Designing a minibinder against a CENP-V/GFA domain protein

The surface this binder covers, on a CENP-V/GFA domain-containing protein from Sphingomonadales, runs from an acidic loop, past a stretch of exposed backbone, to a largely nonpolar patch of proline, tyrosine and valine. The 63-residue minibinder lays its second helix across it.

Target sequence: MGLVIAAGETREGGCHCGAVRFSFTVPEGAIIRRCNCTICAMKGVVMLDVPMASLKITRGEDALTLYTFGSGQAKHRFCSRCGIHTFHQLRSEPDHYGVNLACVDGVSIYELAQVPVFNGQRHPGDGNAYEYTGVLRFAPIKP

Starting binder: NRKELKKLKRQAKKELKIAKRELKAARKSNKPKAEKRHEIRALLNKIFLLEVEIKDLQEAINQ

This is the structural model for those sequences.
Amino acid sequence: MGLVIAAGETREGGCHCGAVRFSFTVPEGAIIRRCNCTICAMKGVVMLDVPMASLKITRGEDALTLYTFGSGQAKHRFCSRCGIHTFHQLRSEPDHYGVNLACVDGVSIYELAQVPVFNGQRHPGDGNAYEYTGVLRFAPIKP
Amino acid sequence: NRKELKKLKRQAKKELKIAKRELKAARKSNKPKAEKRHEIRALLNKIFLLEVEIKDLQEAINQ
């Protein structure tokens, strides 16, 4: 058993330096995943999908830097002070954020025994199937 | 504990059958498109993880 995330629970998180804080409600059928597309792979993010309507920025909205590329549909938000990626608007579900799970208070992503990898290299927005391509597993050295 | 592994595998297979039925129902539902899409994708994620779990349990049983 790894990380406990319960539907309906209000969670809080933020960047490393504290300039940005946010809250959200864990949805029914919460999805935790990595994506193998270049931007997500380079960020190293394990994301939690949340409805945009449930996420509130409680501190530092003016400290968030927007990054977009290509079609501009995915909107990535970084803390301008410490550089930590906090959340991004999903290309695959434009009414959802992918929240950087490592930014959520009380979470250690290394407690996840495995994380499914979404096939963002063959993205549904480019006419491909919505699919997962594998899992990444944590193999603890000590039981 | 080979008995426990087989029990876990049977439970995961039961959960997989239920999730697959729920996916069929979600695809036929008349819910708003965004809600339907999210429900379908949550079920696809769950199904993928159950299939991985079943494969892992079978490999552990075969040890």

All structures and outcomes here are computed predictions about the interface, not measurements. Each trial mutates the parent sequence, meaning the best binder so far, and is compared with it.

1. With tyrosine in place of His38, the modelled interface improves. The histidine hydrogen bonds to target Glu93 and His96. Tyrosine gives up those bonds but still rests against His96, reaches target Pro27 and Ile31, and hydrogen bonds to the backbone of target Gly29. The longer ring probably helps by spanning two loops. Tyr38 joins the parent sequence.

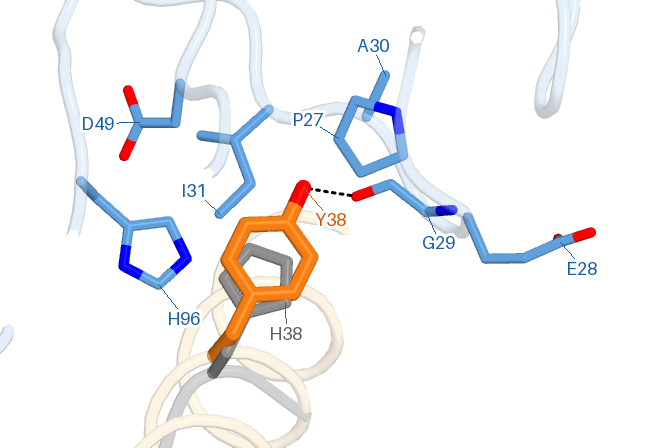
Tyrosine (orange) in place of His38 (gray), with target residues in blue, including Pro27, Gly29, Ile31 and His96. Each close-up shows one of several predicted models, with close polar atoms joined by dashes; only those that persist from model to model count as bonds in the text.

2. With phenylalanine in place of Leu49, the modelled interface deteriorates. Both side chains lie against target Pro116, and the ring adds target Gln114, so the contacts alone do not explain the loss.

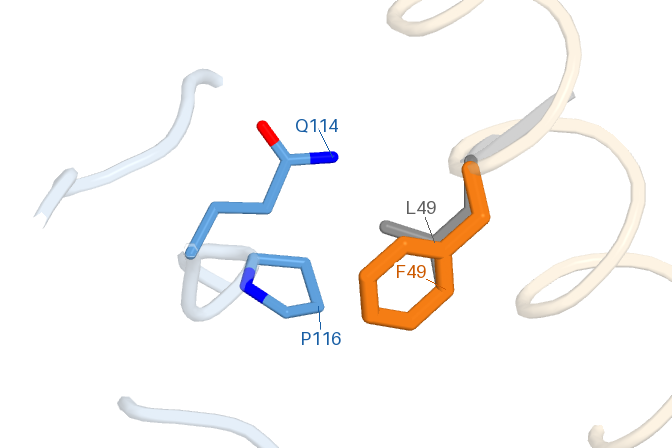
Phenylalanine in place of Leu49, beside target Gln114 and Pro116.

3. Tyrosine in place of Arg41 leaves the modelled interface about level. Arginine forms salt bridges with target Asp49 and Glu93 but sits near the target's positive Arg33. Tyrosine lies against target Ser92, Glu93 and Tyr130, and relief from repulsion may offset the lost bridges. Arg41 stays.

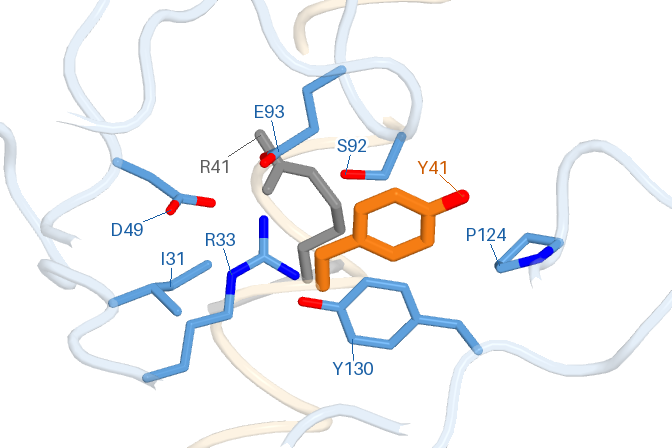
Tyrosine in place of Arg41, near target Arg33, Asp49, Glu93 and Tyr130.

4. Arginine in place of Lys14 makes no real difference to the modelled interface. This position is on the first helix, where neither side chain keeps in touch with the target.

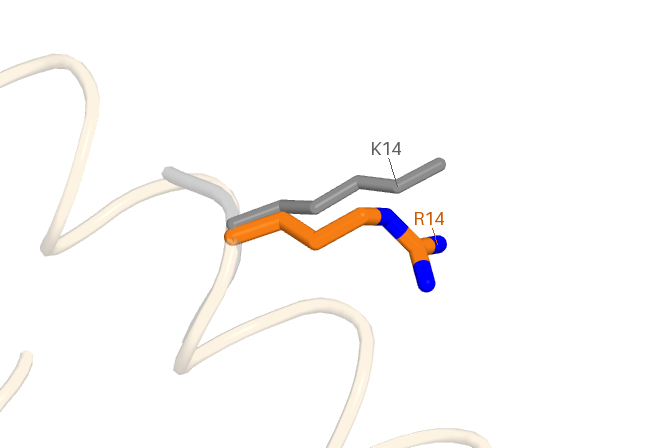
Arginine in place of Lys14, with no target residue nearby.

5. Given glutamate in place of Ala42, the modelled interface deteriorates. Alanine sits against target Gly29 and Ile31, whereas glutamate keeps only Gly29, and binder Tyr38 loses target Pro27. A carboxylate is probably poorly suited to this nonpolar spot.

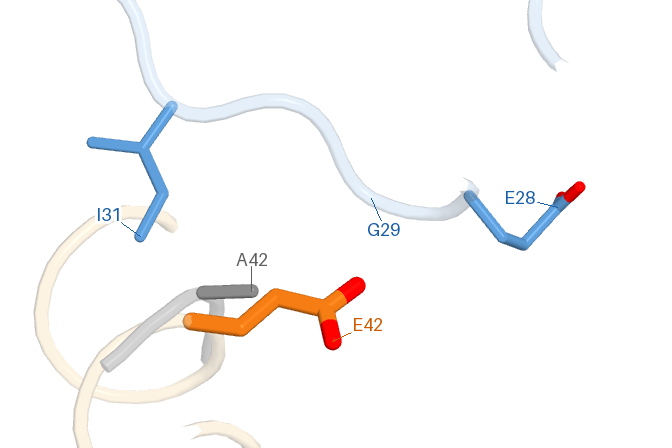
Glutamate in place of Ala42, beside target Glu28, Gly29 and Ile31.

6. This trial puts histidine in place of Arg37 and aspartate in place of Arg41, and the modelled interface deteriorates. Both arginines' salt bridges to target Glu93 disappear. Binder Asp41 pairs with target Arg33 but lies near target Asp49 and Glu93. Repulsion is a plausible cause, though neither mutation is tested alone.

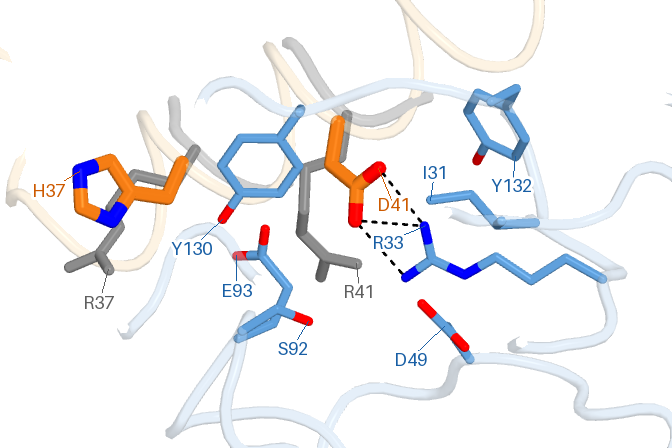
Histidine in place of Arg37 and aspartate in place of Arg41, near target Arg33, Asp49 and Glu93.

7. With methionine in place of Phe48 and phenylalanine in place of Leu49, the modelled interface deteriorates sharply. Phe48 covers target Pro116, Tyr132, Gly134 and Val135, while methionine misses Val135. Binder Phe49 alone costs less in trial 2, suggesting that losing the ring at 48 adds to the damage.

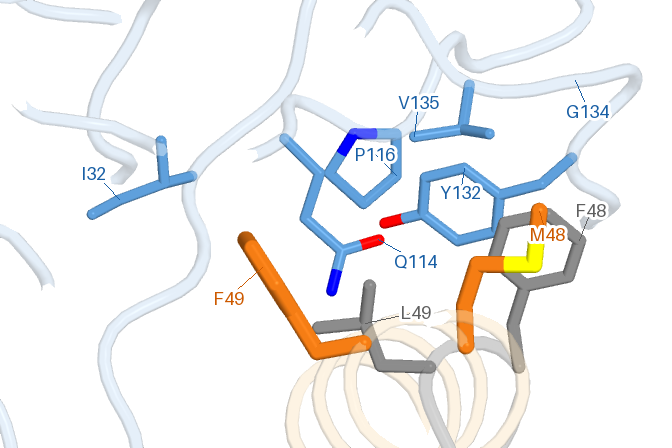
Methionine in place of Phe48 and phenylalanine in place of Leu49, near target Pro116, Tyr132 and Val135.

8. Asparagine in place of Tyr38 comes with aspartate in place of Leu49, and the modelled interface deteriorates greatly. The binder can no longer be placed reliably, so its new contacts are unknown. It may suffer from losing nonpolar cover over target Ile31 and Pro116 at once.

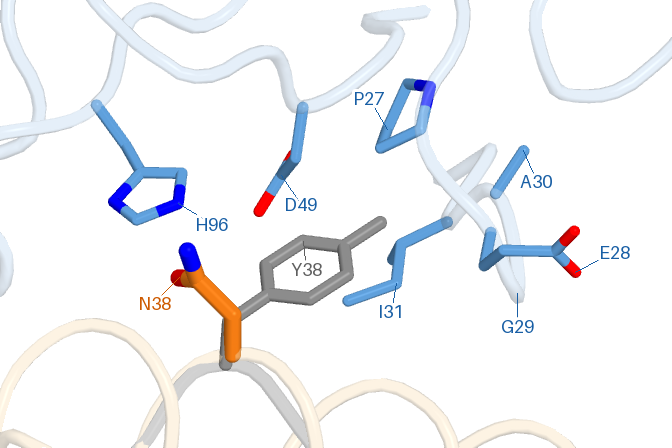
Asparagine in place of Tyr38, laid onto the parent's pose near target Pro27, Ile31 and His96.

9. With tryptophan in place of Asn45, the modelled interface holds steady. Both touch target Ile31 and Tyr132. Tryptophan adds target Ile32 and Pro116 and trades a hydrogen bond to Tyr132 for one to the Ile32 backbone. The bulk fits without clear benefit, so Asn45 stays.

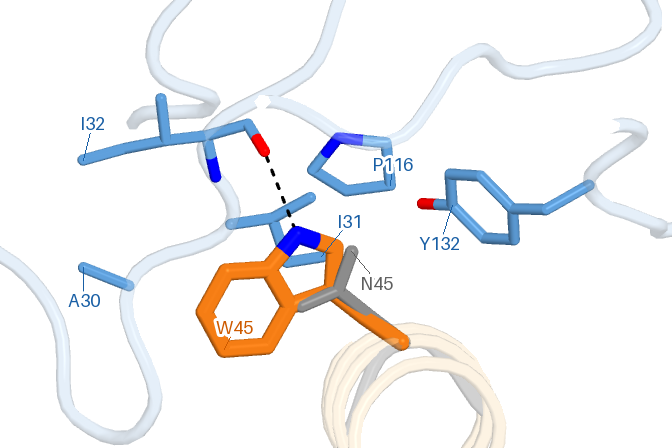
Tryptophan in place of Asn45, among target Ile31, Ile32, Pro116 and Tyr132.

10. Given tyrosine in place of Phe48 and alanine in place of Val52, the modelled interface deteriorates. Tyrosine gains a hydrogen bond to the backbone of target Gly134, but both positions lose target Val135. Uncovering that valine probably outweighs the new bond, and either mutation could be responsible.

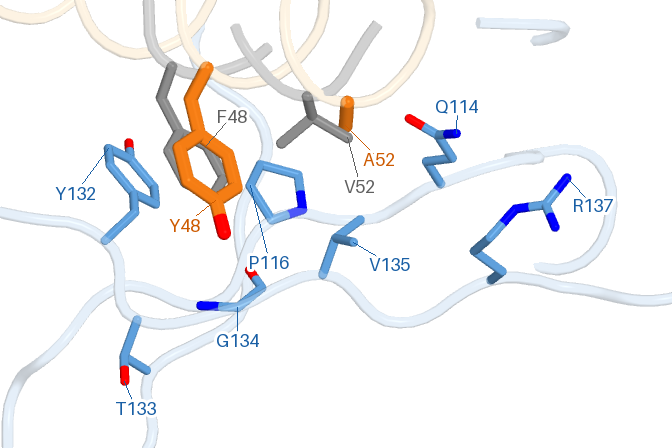
Tyrosine in place of Phe48 and alanine in place of Val52, near target Gly134 and Val135.

11. Leucine in place of Ala42 leaves the modelled interface much as it is. Leucine keeps target Ile31 but not Gly29, and binder Tyr38 loses its contacts with target Pro27 and Gly29. A larger nonpolar group may compensate, but it is not adopted.

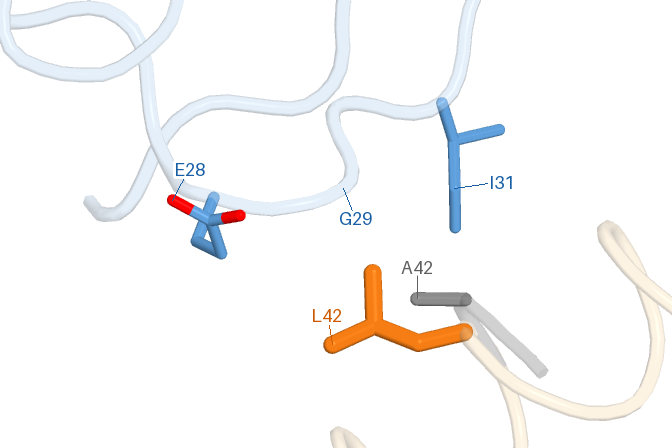
Leucine in place of Ala42, beside target Gly29 and Ile31.

12. With serine in place of Arg37, the modelled interface is essentially unchanged. Serine only grazes target Glu93, giving up the salt bridge there and a hydrogen bond to the backbone of target Ser92. Those links appear dispensable, although the parent sequence retains Arg37.

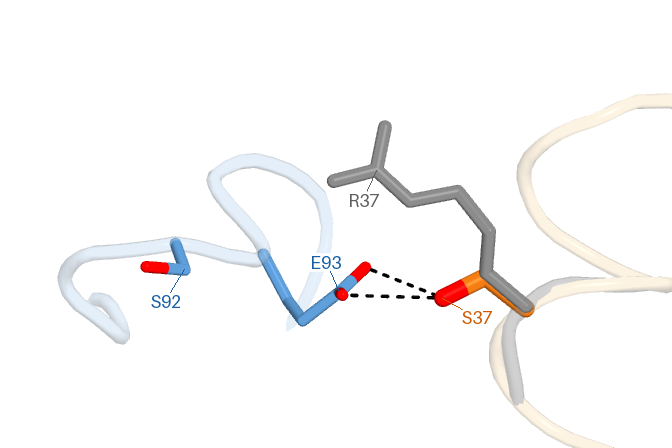
Serine in place of Arg37, near target Ser92 and Glu93.

13. This trial puts serine in place of both Ala34 and Ala42, and the modelled interface improves. Ser34 hydrogen bonds to target Asp95, which alanine hardly reaches. Ser42 keeps target Gly29 and Ile31 and adds a hydrogen bond to the Gly29 backbone. Small hydroxyl groups seem to add bonds without crowding, though their separate contributions are unknown. Both join the parent sequence.

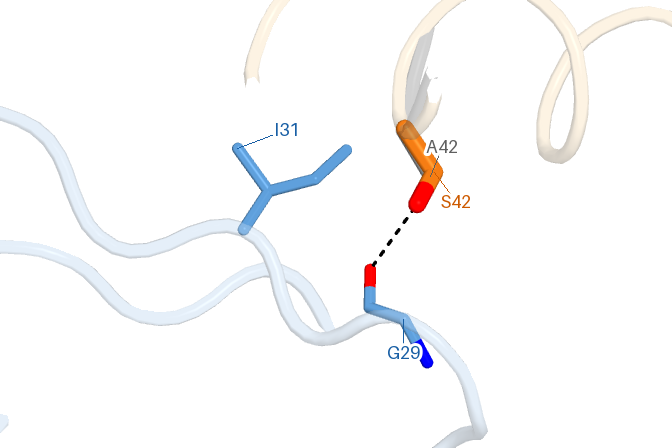
Serine in place of Ala42, beside target Gly29 and Ile31.

14. Methionine in place of Lys31 and arginine in place of Lys55 leave the modelled interface about the same. Neither binder position makes lasting contact with the target, before or after.

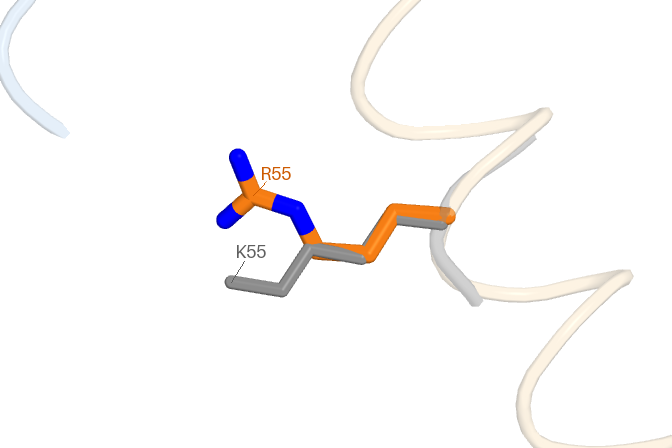
Arginine in place of Lys55, with no target residue nearby.

15. With alanine in place of Pro32 and glutamine in place of Asn45, the modelled interface stays level. Binder position 32 is in a loop with no stable target contact. Glutamine preserves asparagine's contacts and adds target Pro116 and a hydrogen bond to the backbone of target Ile32. Meanwhile binder Tyr38 loses a bond to the backbone of target Glu28, perhaps cancelling the gain. Neither mutation is kept.

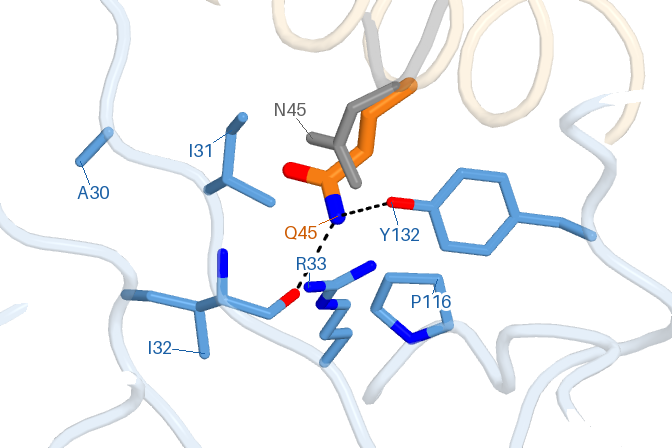
Glutamine in place of Asn45, among target Ile32, Pro116 and Tyr132.

16. Lysine in place of Ser34 comes with leucine in place of Tyr38, and the modelled interface deteriorates. Lysine forms a salt bridge with target Asp95. Leucine touches target Glu93 and His96 but loses Pro27, Ile31 and the backbone bonds to Glu28 and Gly29. The missing tyrosine is the likelier cause, though it is not isolated.

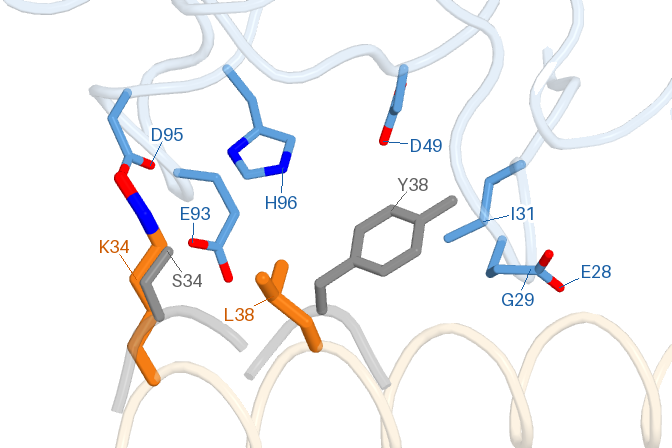
Lysine in place of Ser34 and leucine in place of Tyr38, near target Glu93, Asp95 and His96.

17. Given leucine in place of Ser42 and serine in place of Phe48, the modelled interface deteriorates severely. Leucine cannot make serine's hydrogen bond to target Gly29, and Ser48 keeps only target Tyr132 of the nonpolar patch. Since leucine is tolerated in trial 11, the lost ring probably matters more.

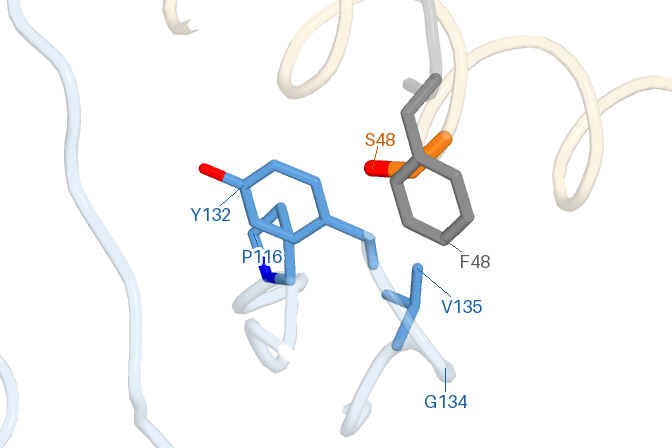
Serine in place of Phe48, facing target Pro116, Tyr132, Gly134 and Val135.

18. With glutamate in place of Tyr38 and glutamine in place of Arg41, the modelled interface deteriorates steeply. Glutamate keeps only target His96. Glutamine hydrogen bonds to target Glu93 and Tyr130 but forms no salt bridges, and both positions lose target Ile31. Lost packing and a more negative charge beside an acidic surface may both contribute.

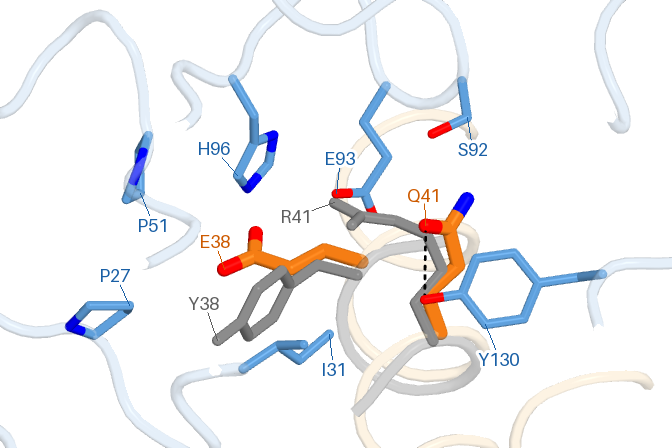
Glutamate in place of Tyr38 and glutamine in place of Arg41, near target Ile31, Glu93, His96 and Tyr130.

The best design overall comes from trial 13. It carries tyrosine in place of His38 and serine in place of both Ala34 and Ala42, and its modelled interface is confidently predicted and better than the starting one.

Final binder: NRKELKKLKRQAKKELKIAKRELKAARKSNKPKSEKRYEIRSLLNKIFLLEVEIKDLQEAINQ

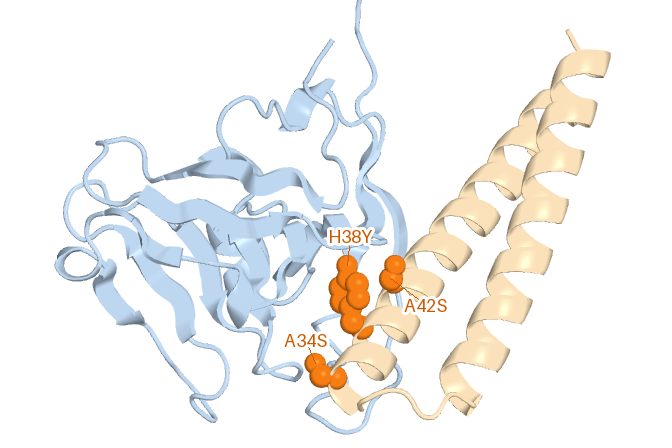
The final complex, with the target pale blue, the binder pale orange, and binder Ser34, Tyr38 and Ser42 as orange spheres.

For this target, the predictions favor a helix with two aromatic anchors. Binder Tyr38 packs among target Pro27, Ile31 and His96 while bonding to exposed backbone. Binder Phe48, supported by Leu49 and Val52, covers the patch around target Pro116 and Val135. Every variant replacing either anchor fares worse, although each also carries a second mutation.

Around those anchors, the predictions favor serines together at binder positions 34 and 42, bonding to target Asp95 and Gly29. Binder position 41 accepts arginine or tyrosine, 45 accepts hydrogen bond donors of several sizes, and 37 can do without its charge. The things to avoid are phenylalanine at 49, uncovering target Val135, and new acidic side chains on the binding face, most clearly at 42.